# Mutating a minibinder against a GNAT acetyltransferase

The target is a GNAT family N-acetyltransferase from Bacillaceae.

Target sequence: MNFWEREGFTISTEKQYLNLEVIHAFLSGDSYWARGISLDTVKKSIEKSSICFGLYEGNPVKEDAKQVGFARVISDFVRFAWIMDVFVLPEYRGLGLSKWMMETLTEESDLKNVKKMMLCTFDAHRLYEQYGFQSIDDPEIFMQRKK

Starting binder: GVIHFVSPRVREAVEDVLRELAREVNPNARFSDDPDGNLLLEMSVEDYRRLMKAAEEAFENVDEEDERLVRALDSLLNVLYEEAESGPYRYRRQ

Here is the predicted structure of the unmutated complex.
């Protein structure tokens, strides 16, 4: 069981503790990248993610703890990881929880030796730079296909 | 403008430095309160980015012996980065 505790908060990689309603409400209603996403799409995204990080106030093993943050990762755990849907709920911002979640994610036993980790951010570059991320040198090698 | 939130959990710790830095970025920055005790800041996306940069510079230059200011700036940066990840300046206007 992968659990980390700090100052009354818990991070867990156990998908069984994820609160689908909290995650969906944030992604659909508050995020700039996933506004209007359906509950079914969120559920499937979580099921198909290689590892997810739930952030809780309290301990979800012992009690009905409140989920206050989230991140998910698509990865083969060897060559590539794509980090997505990182958030902390507004009431809990400013407490260093995003830093703690990134620290935990980058040192997690299946992820710490992955060859390349990637994410997208509009304005939080300095947060992620503290964990070894940098802007890509040659963005032209990335291509996209839209449906 | 964009409306940004600072929750009651951290407001006391960051409000003074936030107000000071925001005024340096834009003397016309507008602050208000909501019924839940959140501090609201109305600021353009461009001024918000300048605020983030100003906070980063303040943190880099702070006297490490001034523990209250170090903690206030660290908490402020956490607020600004976490708000930026959620896109406060694009979606909170609705």
């Amino acid at each position: 069981m992968n659990f980390w505790e700090r100052e009354g908060f818990t991070i867990s990689t156990e998908k069984q503790y994820l609160n689908l309603e909290v995650i969906h409400a944030f992604l659909s209603g508050d995020s700039y990248w996933a506004r209007g996403i359906s509950l079914d799409t969120v559920k499937k995204s979580i099921e198909k993610s290689s590892i997810c990080f739930g952030l809780y106030e309290g301990n979800p093993v012992k009690e009905d703890a409140k989920q206050v943050g989230f991140a998910r990762v698509i990865s083969d755990f060897v060559r590539f990881a794509w980090i997505m849907d990182v958030f902390v709920l507004p009431e809990y911002r400013g407490l260093g929880l995003s830093k703690w979640m990134m620290e935990t994610l980058t040192e997690e036993s299946d992820l710490k030796n992955v060859k390349k980790m990637m994410l997208c951010t509009f304005d939080a570059h300095r947060l992620y730079e503290q964990y070894g991320f940098q802007s890509i040198d040659d963005p032209e090698i990335f291509m996209q296909r839209k449906k | 403008g964009v409306i940004h939130f600072v929750s009651p959990r951290v407001r006391e710790a960051v409000e003074d430095v936030l107000r000071e830095l925001a005024r340096e970025v834009n003397p016309n920055a507008r602050f208000s309160d909501d019924p839940d005790g959140n501090l609201l800041l109305e600021m353009s996306v461009e001024d918000y980015r300048r605020l983030m940069k100003a906070a980063e510079e303040a943190f880099e230059n702070v006297d490490e012996e001034d523990e209250r200011l170090v903690r206030a700036l660290d908490s402020l940066l956490n607020v600004l980065y976490e708000e930026a990840e959620s896109g406060p300046y694009r979606y909170r206007r609705q």

Every structure and binding outcome here is a computational prediction, not a measurement.

## The binder's N-terminal loop

The binder's Pro8 has no steady contact with the target. Does P8K improve binding, or is it a liability?

Prediction: It improves binding, and this mutant becomes the incumbent. Lys8 makes no steady contact either, so any benefit is probably indirect. The binder's Phe5 now meets target Pro90 and its Glu82 gains a hydrogen bond to the backbone of target Leu97, though its Glu83 loses a salt bridge to target Arg93.

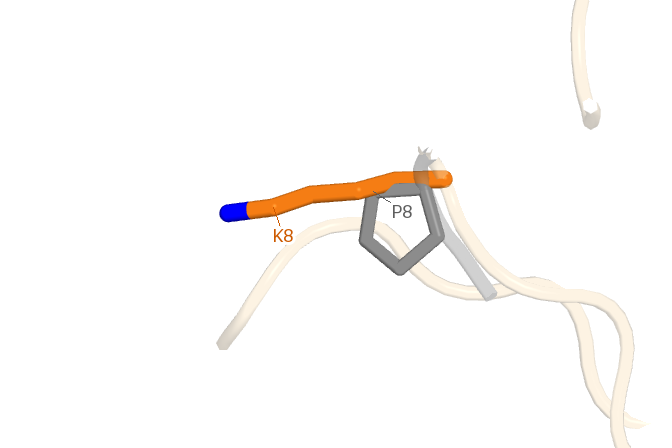
P8K, with no target residue close enough to draw; close-ups show old side chains in gray, new ones in orange and target residues in blue. In every panel, a dashed line is a polar contact in that particular model; the discussion ignores those that don't recur across predictions.

## Helix 3 and the loop beyond

On the binder's helix 3, Glu82 hydrogen-bonds to target Ser98 and the backbone of Gly94, Leu97 and Ser98. Binder Glu83 grazes target Arg93, Ala84 rests on target Asp123 and Ala124, and Arg90, in the next loop, meets target Gly29 and Asp30. Does E82Q+E83L+A84V+R90N push affinity up or down?

Prediction: Far down, with no reliable pose. Losing the Glu82 carboxylate is a plausible cause, but this mutant cannot separate the mutations.

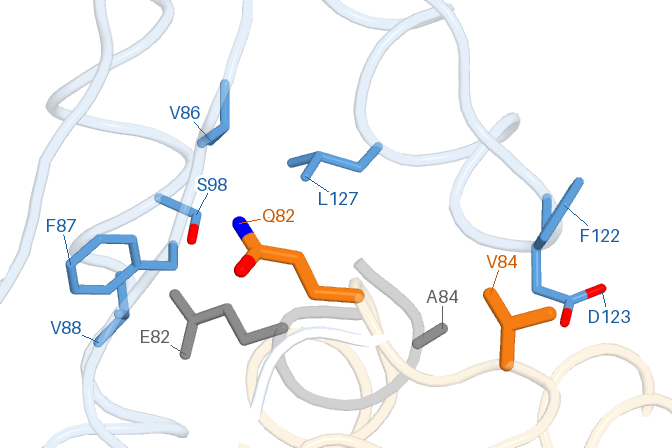
E82Q and A84V laid onto the earlier pose, near target Val86, Phe87, Val88, Ser98 and Asp123.

Binder Glu82 also packs against target Arg93 and Ser98. After E82T alone, does binding drop?

Prediction: Yes, sharply, and no convincing complex forms. Threonine is short and uncharged, and probably cannot reach the backbone amides where the target's loop turns into a helix, a natural site for a negative charge.

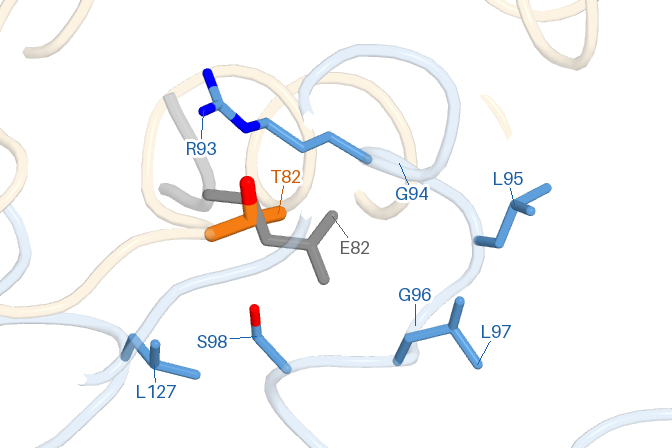
E82T beside the target's stretch from Arg93 to Ser98.

The binder's Asp36 has no steady contact, while Glu83 and Pro88 only brush target Arg93 and Asp30, respectively. Binder Glu85 packs against target Val86 and Tyr128 and hydrogen-bonds to Thr121 and Tyr128. Is D36E+E83Q+E85A+P88D a help or a liability?

Prediction: A help, making this the new incumbent. Binder Asp88 lies against target Phe26 and Asp30 and forms a salt bridge with target Arg93, which Gln83 also packs against. Ala85 keeps the Tyr128 contact without the hydrogen bonds, and Glu36 stays clear. The new charge pair may help, as may removing a carboxylate from a partly greasy spot, but neither is tested alone.

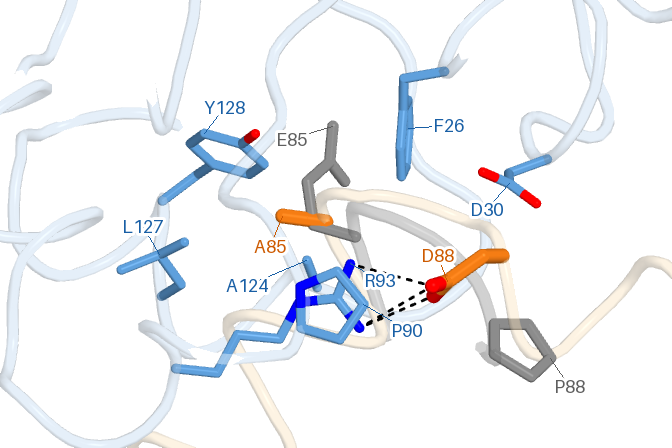
E85A and P88D, with target Phe26, Asp30, Arg93 and Tyr128.

## The binder's two ends

The binder's Arg9 forms a salt bridge with target Glu57, bonds to the Glu91 backbone and leans on Tyr92. Which way does R9E move affinity?

Prediction: Neither way, it seems, so the incumbent stays. Glu9 only skims target Glu91, and binder Ser7 loses its hydrogen bond there. Tolerance of a charge reversal suggests these contacts contribute little.

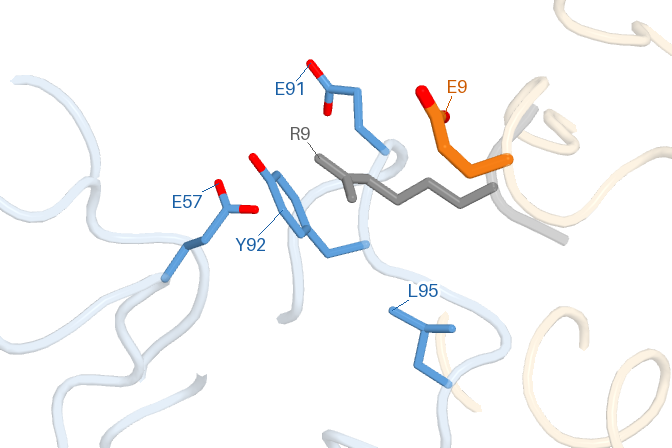
R9E near target Glu57, Glu91 and Tyr92.

Near the N-terminus, binder Phe5 touches target Pro90 and Glu91, and Val10 touches target Gly94 and Leu95. On helix 3, Asn78 sits against target Gly94 and Gly96 and hydrogen-bonds to Lys99, while Ser86 meets target Phe26, Phe87 and the Val88 backbone. Does binding fall with F5W+V10H+N78I+S86V?

Prediction: Yes, steeply, with no trustworthy pose. Added bulk may crowd these sites, and isoleucine cannot hydrogen-bond to target Lys99, but the culprit is unresolved.

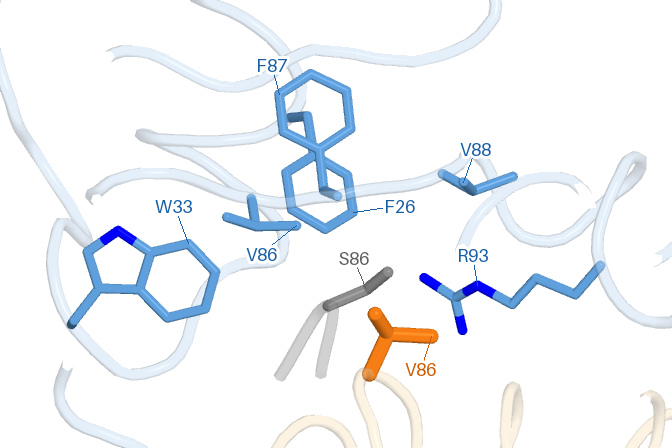
S86V among target Phe26, Trp33, Phe87 and Val88.

The binder's own Arg93, in its tail, has no steady contact in this incumbent. Does R93K improve binding or hurt it?

Prediction: Neither, and it is not kept. Lys93 also stays off the target and preserves the charge, so little change makes sense.

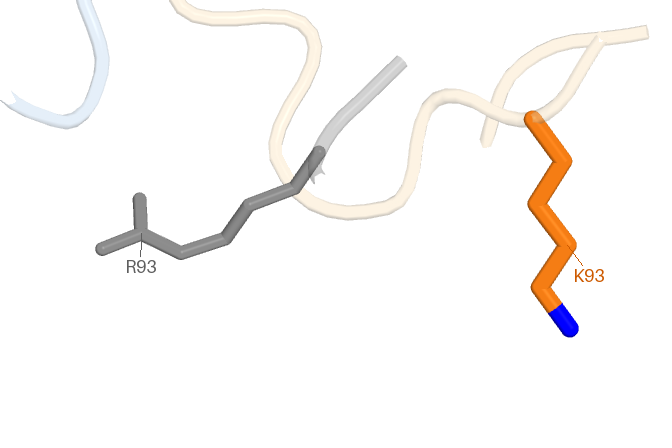
R93K, with the old binder laid onto the new pose and no target residue close enough to draw.

His4, on the binder's first strand, also lacks a steady partner. Does H4L send affinity up or down?

Prediction: Up, and it joins the incumbent. Leu4 makes no steady contact, and binder Met52 loses touch with target Asp123, so the contacts do not explain the gain. Leucine may simply suit the strand better.

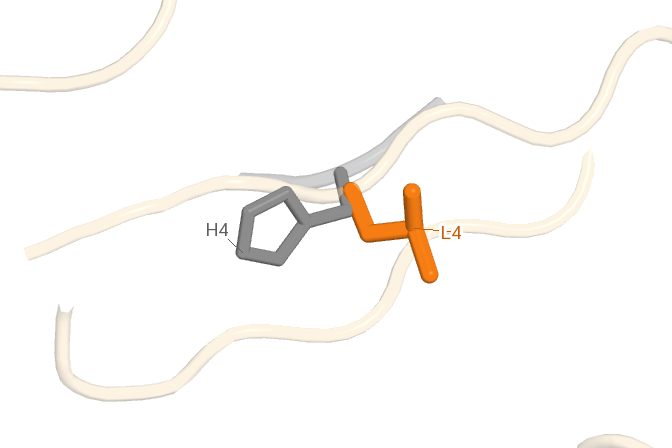
H4L, with no target residue near enough to draw.

## Around the target's Asp123 and Arg126

Glu56, on the binder's helix 2, forms a salt bridge with target Arg126, and Gly87 bonds backbone to backbone with target Tyr32. Binder Val10 and Asn78 still flank target Gly94, with Asn78 bonded to Lys99. Is binding weaker after V10I+E56A+N78Q+G87R?

Prediction: Yes, and the mutant is dropped. Binder Ile10 keeps valine's contacts, and Arg87 packs on target Tyr32 and Phe122 and pairs with Asp123. But Ala56 loses target Arg126, Gln78 retains only Gly94, and binder Asp74 loses its bridge to Lys99. Together, the losses seem to outweigh the gains.

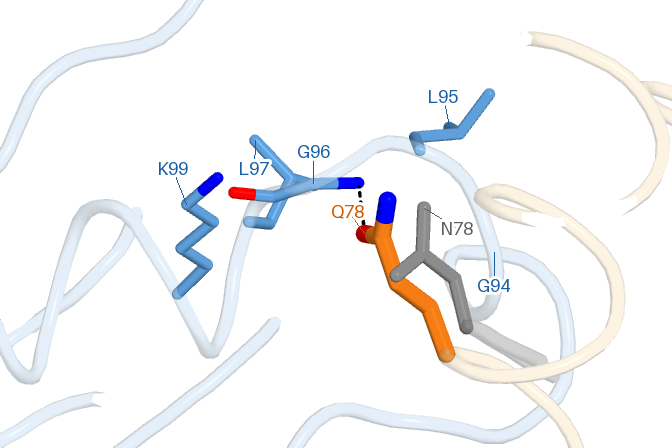
N78Q beside target Gly94, Gly96 and Lys99.

Val45, also on the binder's helix 2, has no steady target contact. Is V45I an asset or a liability?

Prediction: It is neutral, and the incumbent stands. Ile45 just reaches target Asp123, probably too lightly to matter.

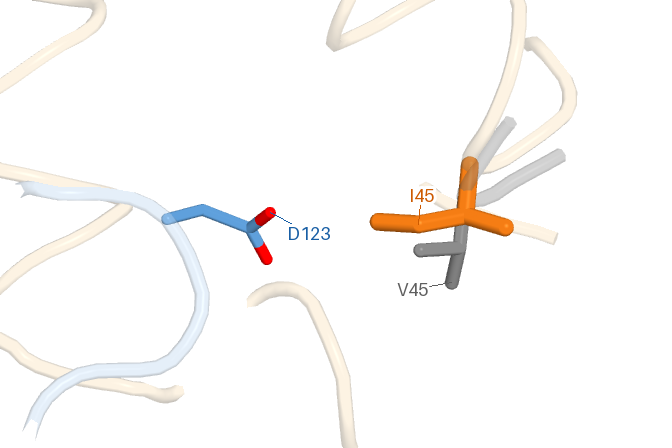
V45I with target Asp123.

Binder Glu56 both packs against and pairs with target Arg126. Does E56D raise or lower affinity?

Prediction: Neither, apparently, so Glu56 stays. Asp56 keeps both interactions, suggesting that the flexible arginine accommodates either acid.

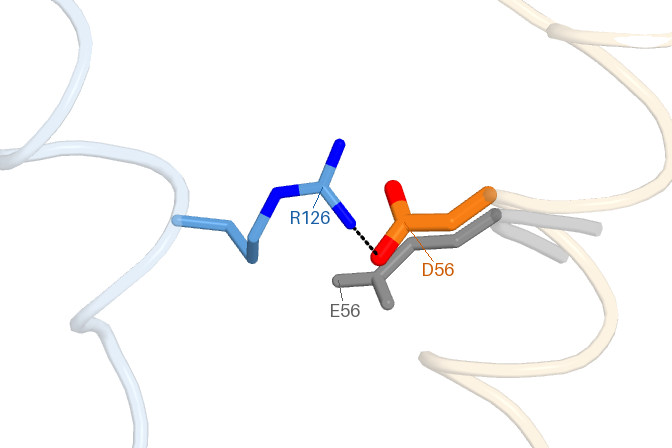
E56D with target Arg126.

The binder's Tyr89, in the loop after helix 3, lies against target Tyr32 and Asp123 and hydrogen-bonds to the latter. Does Y89M reduce binding?

Prediction: No, it stays level, and the mutation is not kept. Met89 retains only the packing on Asp123, so the ring and hydroxyl appear dispensable.

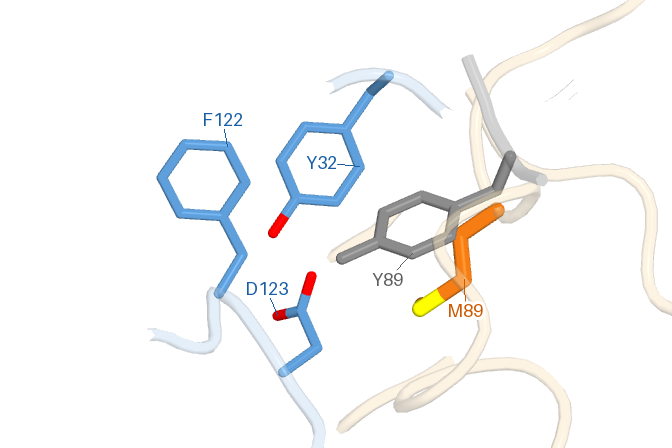
Y89M near target Tyr32, Phe122 and Asp123.

## Helix 3 along the target's Phe87 and Gly94

Binder Ser86 nestles against target Phe26 and Phe87 and hydrogen-bonds to the Val88 backbone. Does S86A help or hinder binding?

Prediction: Neither, leaving the incumbent in place. Ala86 keeps both aromatic contacts without the hydrogen bond. Small size may matter more than the hydroxyl, consistent with the poor showing of the mutant containing S86V.

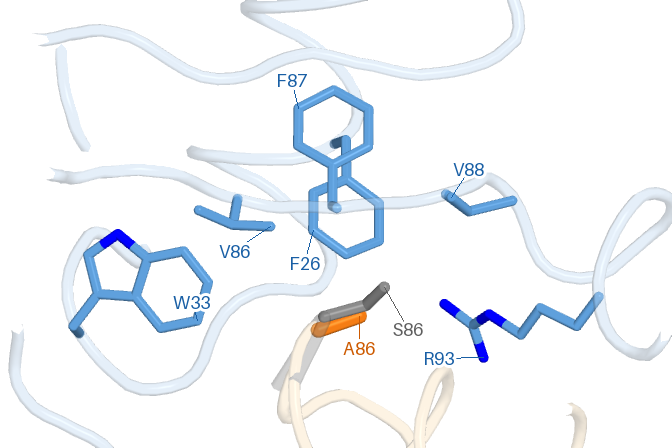
S86A among target Phe26, Trp33, Phe87 and Val88.

Binder Asn78 rests on target Gly94 and Gly96 and bonds to Lys99. Does N78D shift affinity up or down?

Prediction: Neither way, so Asn78 remains. Asp78 keeps the Gly94 contact, bonds to the Gly96 backbone and forms a salt bridge with Lys99. The cost of stripping water from the new charge may cancel its benefit.

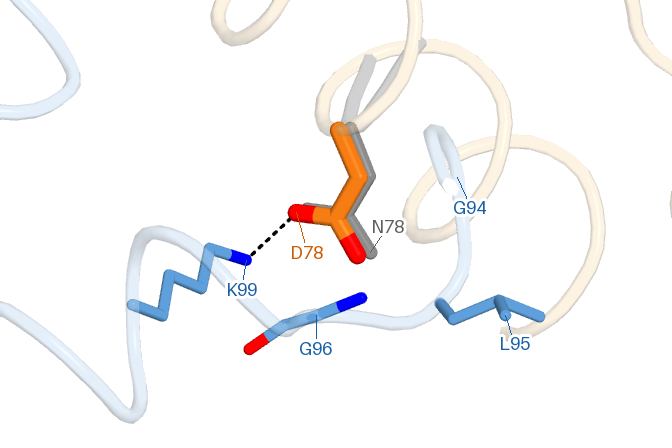
N78D beside target Gly94, Gly96 and Lys99.

Binder Glu82 still holds the backbone of target Gly94, Leu97 and Ser98. Does binding go down after E82R?

Prediction: Yes, drastically, with no credible pose. Arginine puts a bulky positive group where backbone amides probably favor an anion, which fits the glutamine and threonine results too.

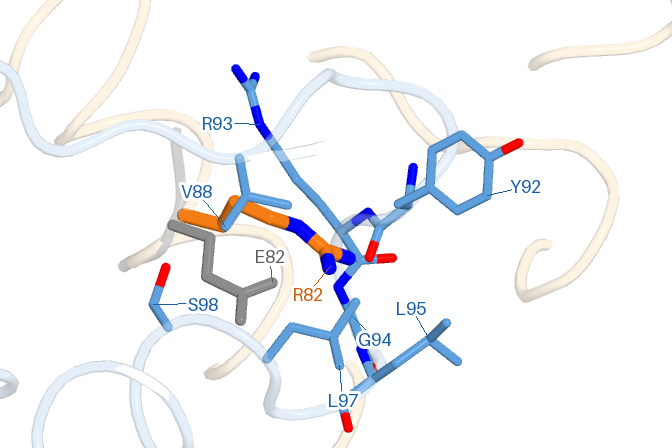
E82R laid onto the earlier pose, near target Arg93, Gly94, Leu97 and Ser98.

The binder's Arg9, Arg49 and Glu56 form salt bridges with target Glu57, Asp123 and Arg126, respectively, and its Asn78 bonds to target Lys99. Does R9Y+R49K+E56K+N78H improve binding, or is it a liability?

Prediction: It is a serious liability, with no dependable pose, and is discarded. Lys56 could repel target Arg126 and His78 could crowd the target's glycines, though neither effect is isolated.

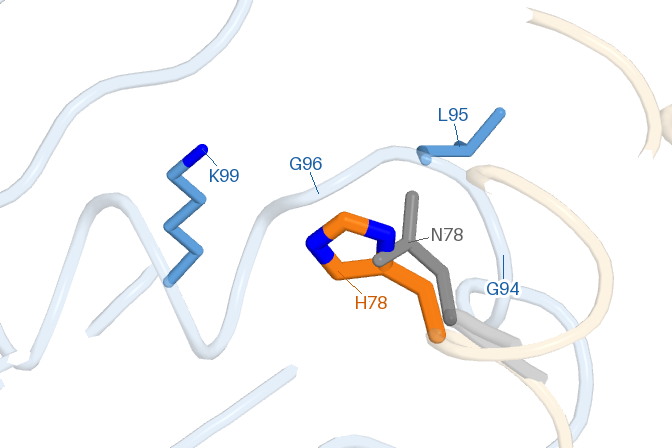
N78H beside target Gly94, Gly96 and Lys99.

## What this target wants from a binder

The best design carries H4L+P8K+D36E+E83Q+E85A+P88D and is predicted to bind far better than the start.

Final binder: GVILFVSKRVREAVEDVLRELAREVNPNARFSDDPEGNLLLEMSVEDYRRLMKAAEEAFENVDEEDERLVRALDSLLNVLYEQAASGDYRYRRQ

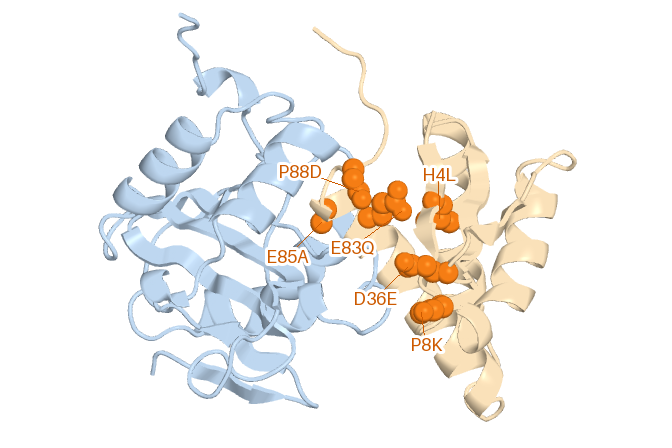
The final complex, with the target pale blue, the binder pale orange and side chains that differ from the start as orange spheres.

Above all, the predictions favor glutamate at binder position 82, facing the target backbone from Gly94 to Ser98. Along the same helix, they favor compact, polar asparagine or aspartate at 78, near target Lys99, and small serine or alanine at 86, against target Phe26 and Phe87. Either acid serves at 56, opposite target Arg126.

Binder Gln83, Ala85 and Asp88 are favored as a group, with Gln83 and Asp88 engaging target Arg93. Leu4 and Lys8 are predicted to help without steady contact, while positions 9, 45, 89 and 93 tolerate the substitutions tried.

The clearest thing to avoid is replacing Glu82. Larger or greasier residues at 78 and 86, and loss of the acid at 56, also look unfavorable, though that evidence comes only from combined mutations.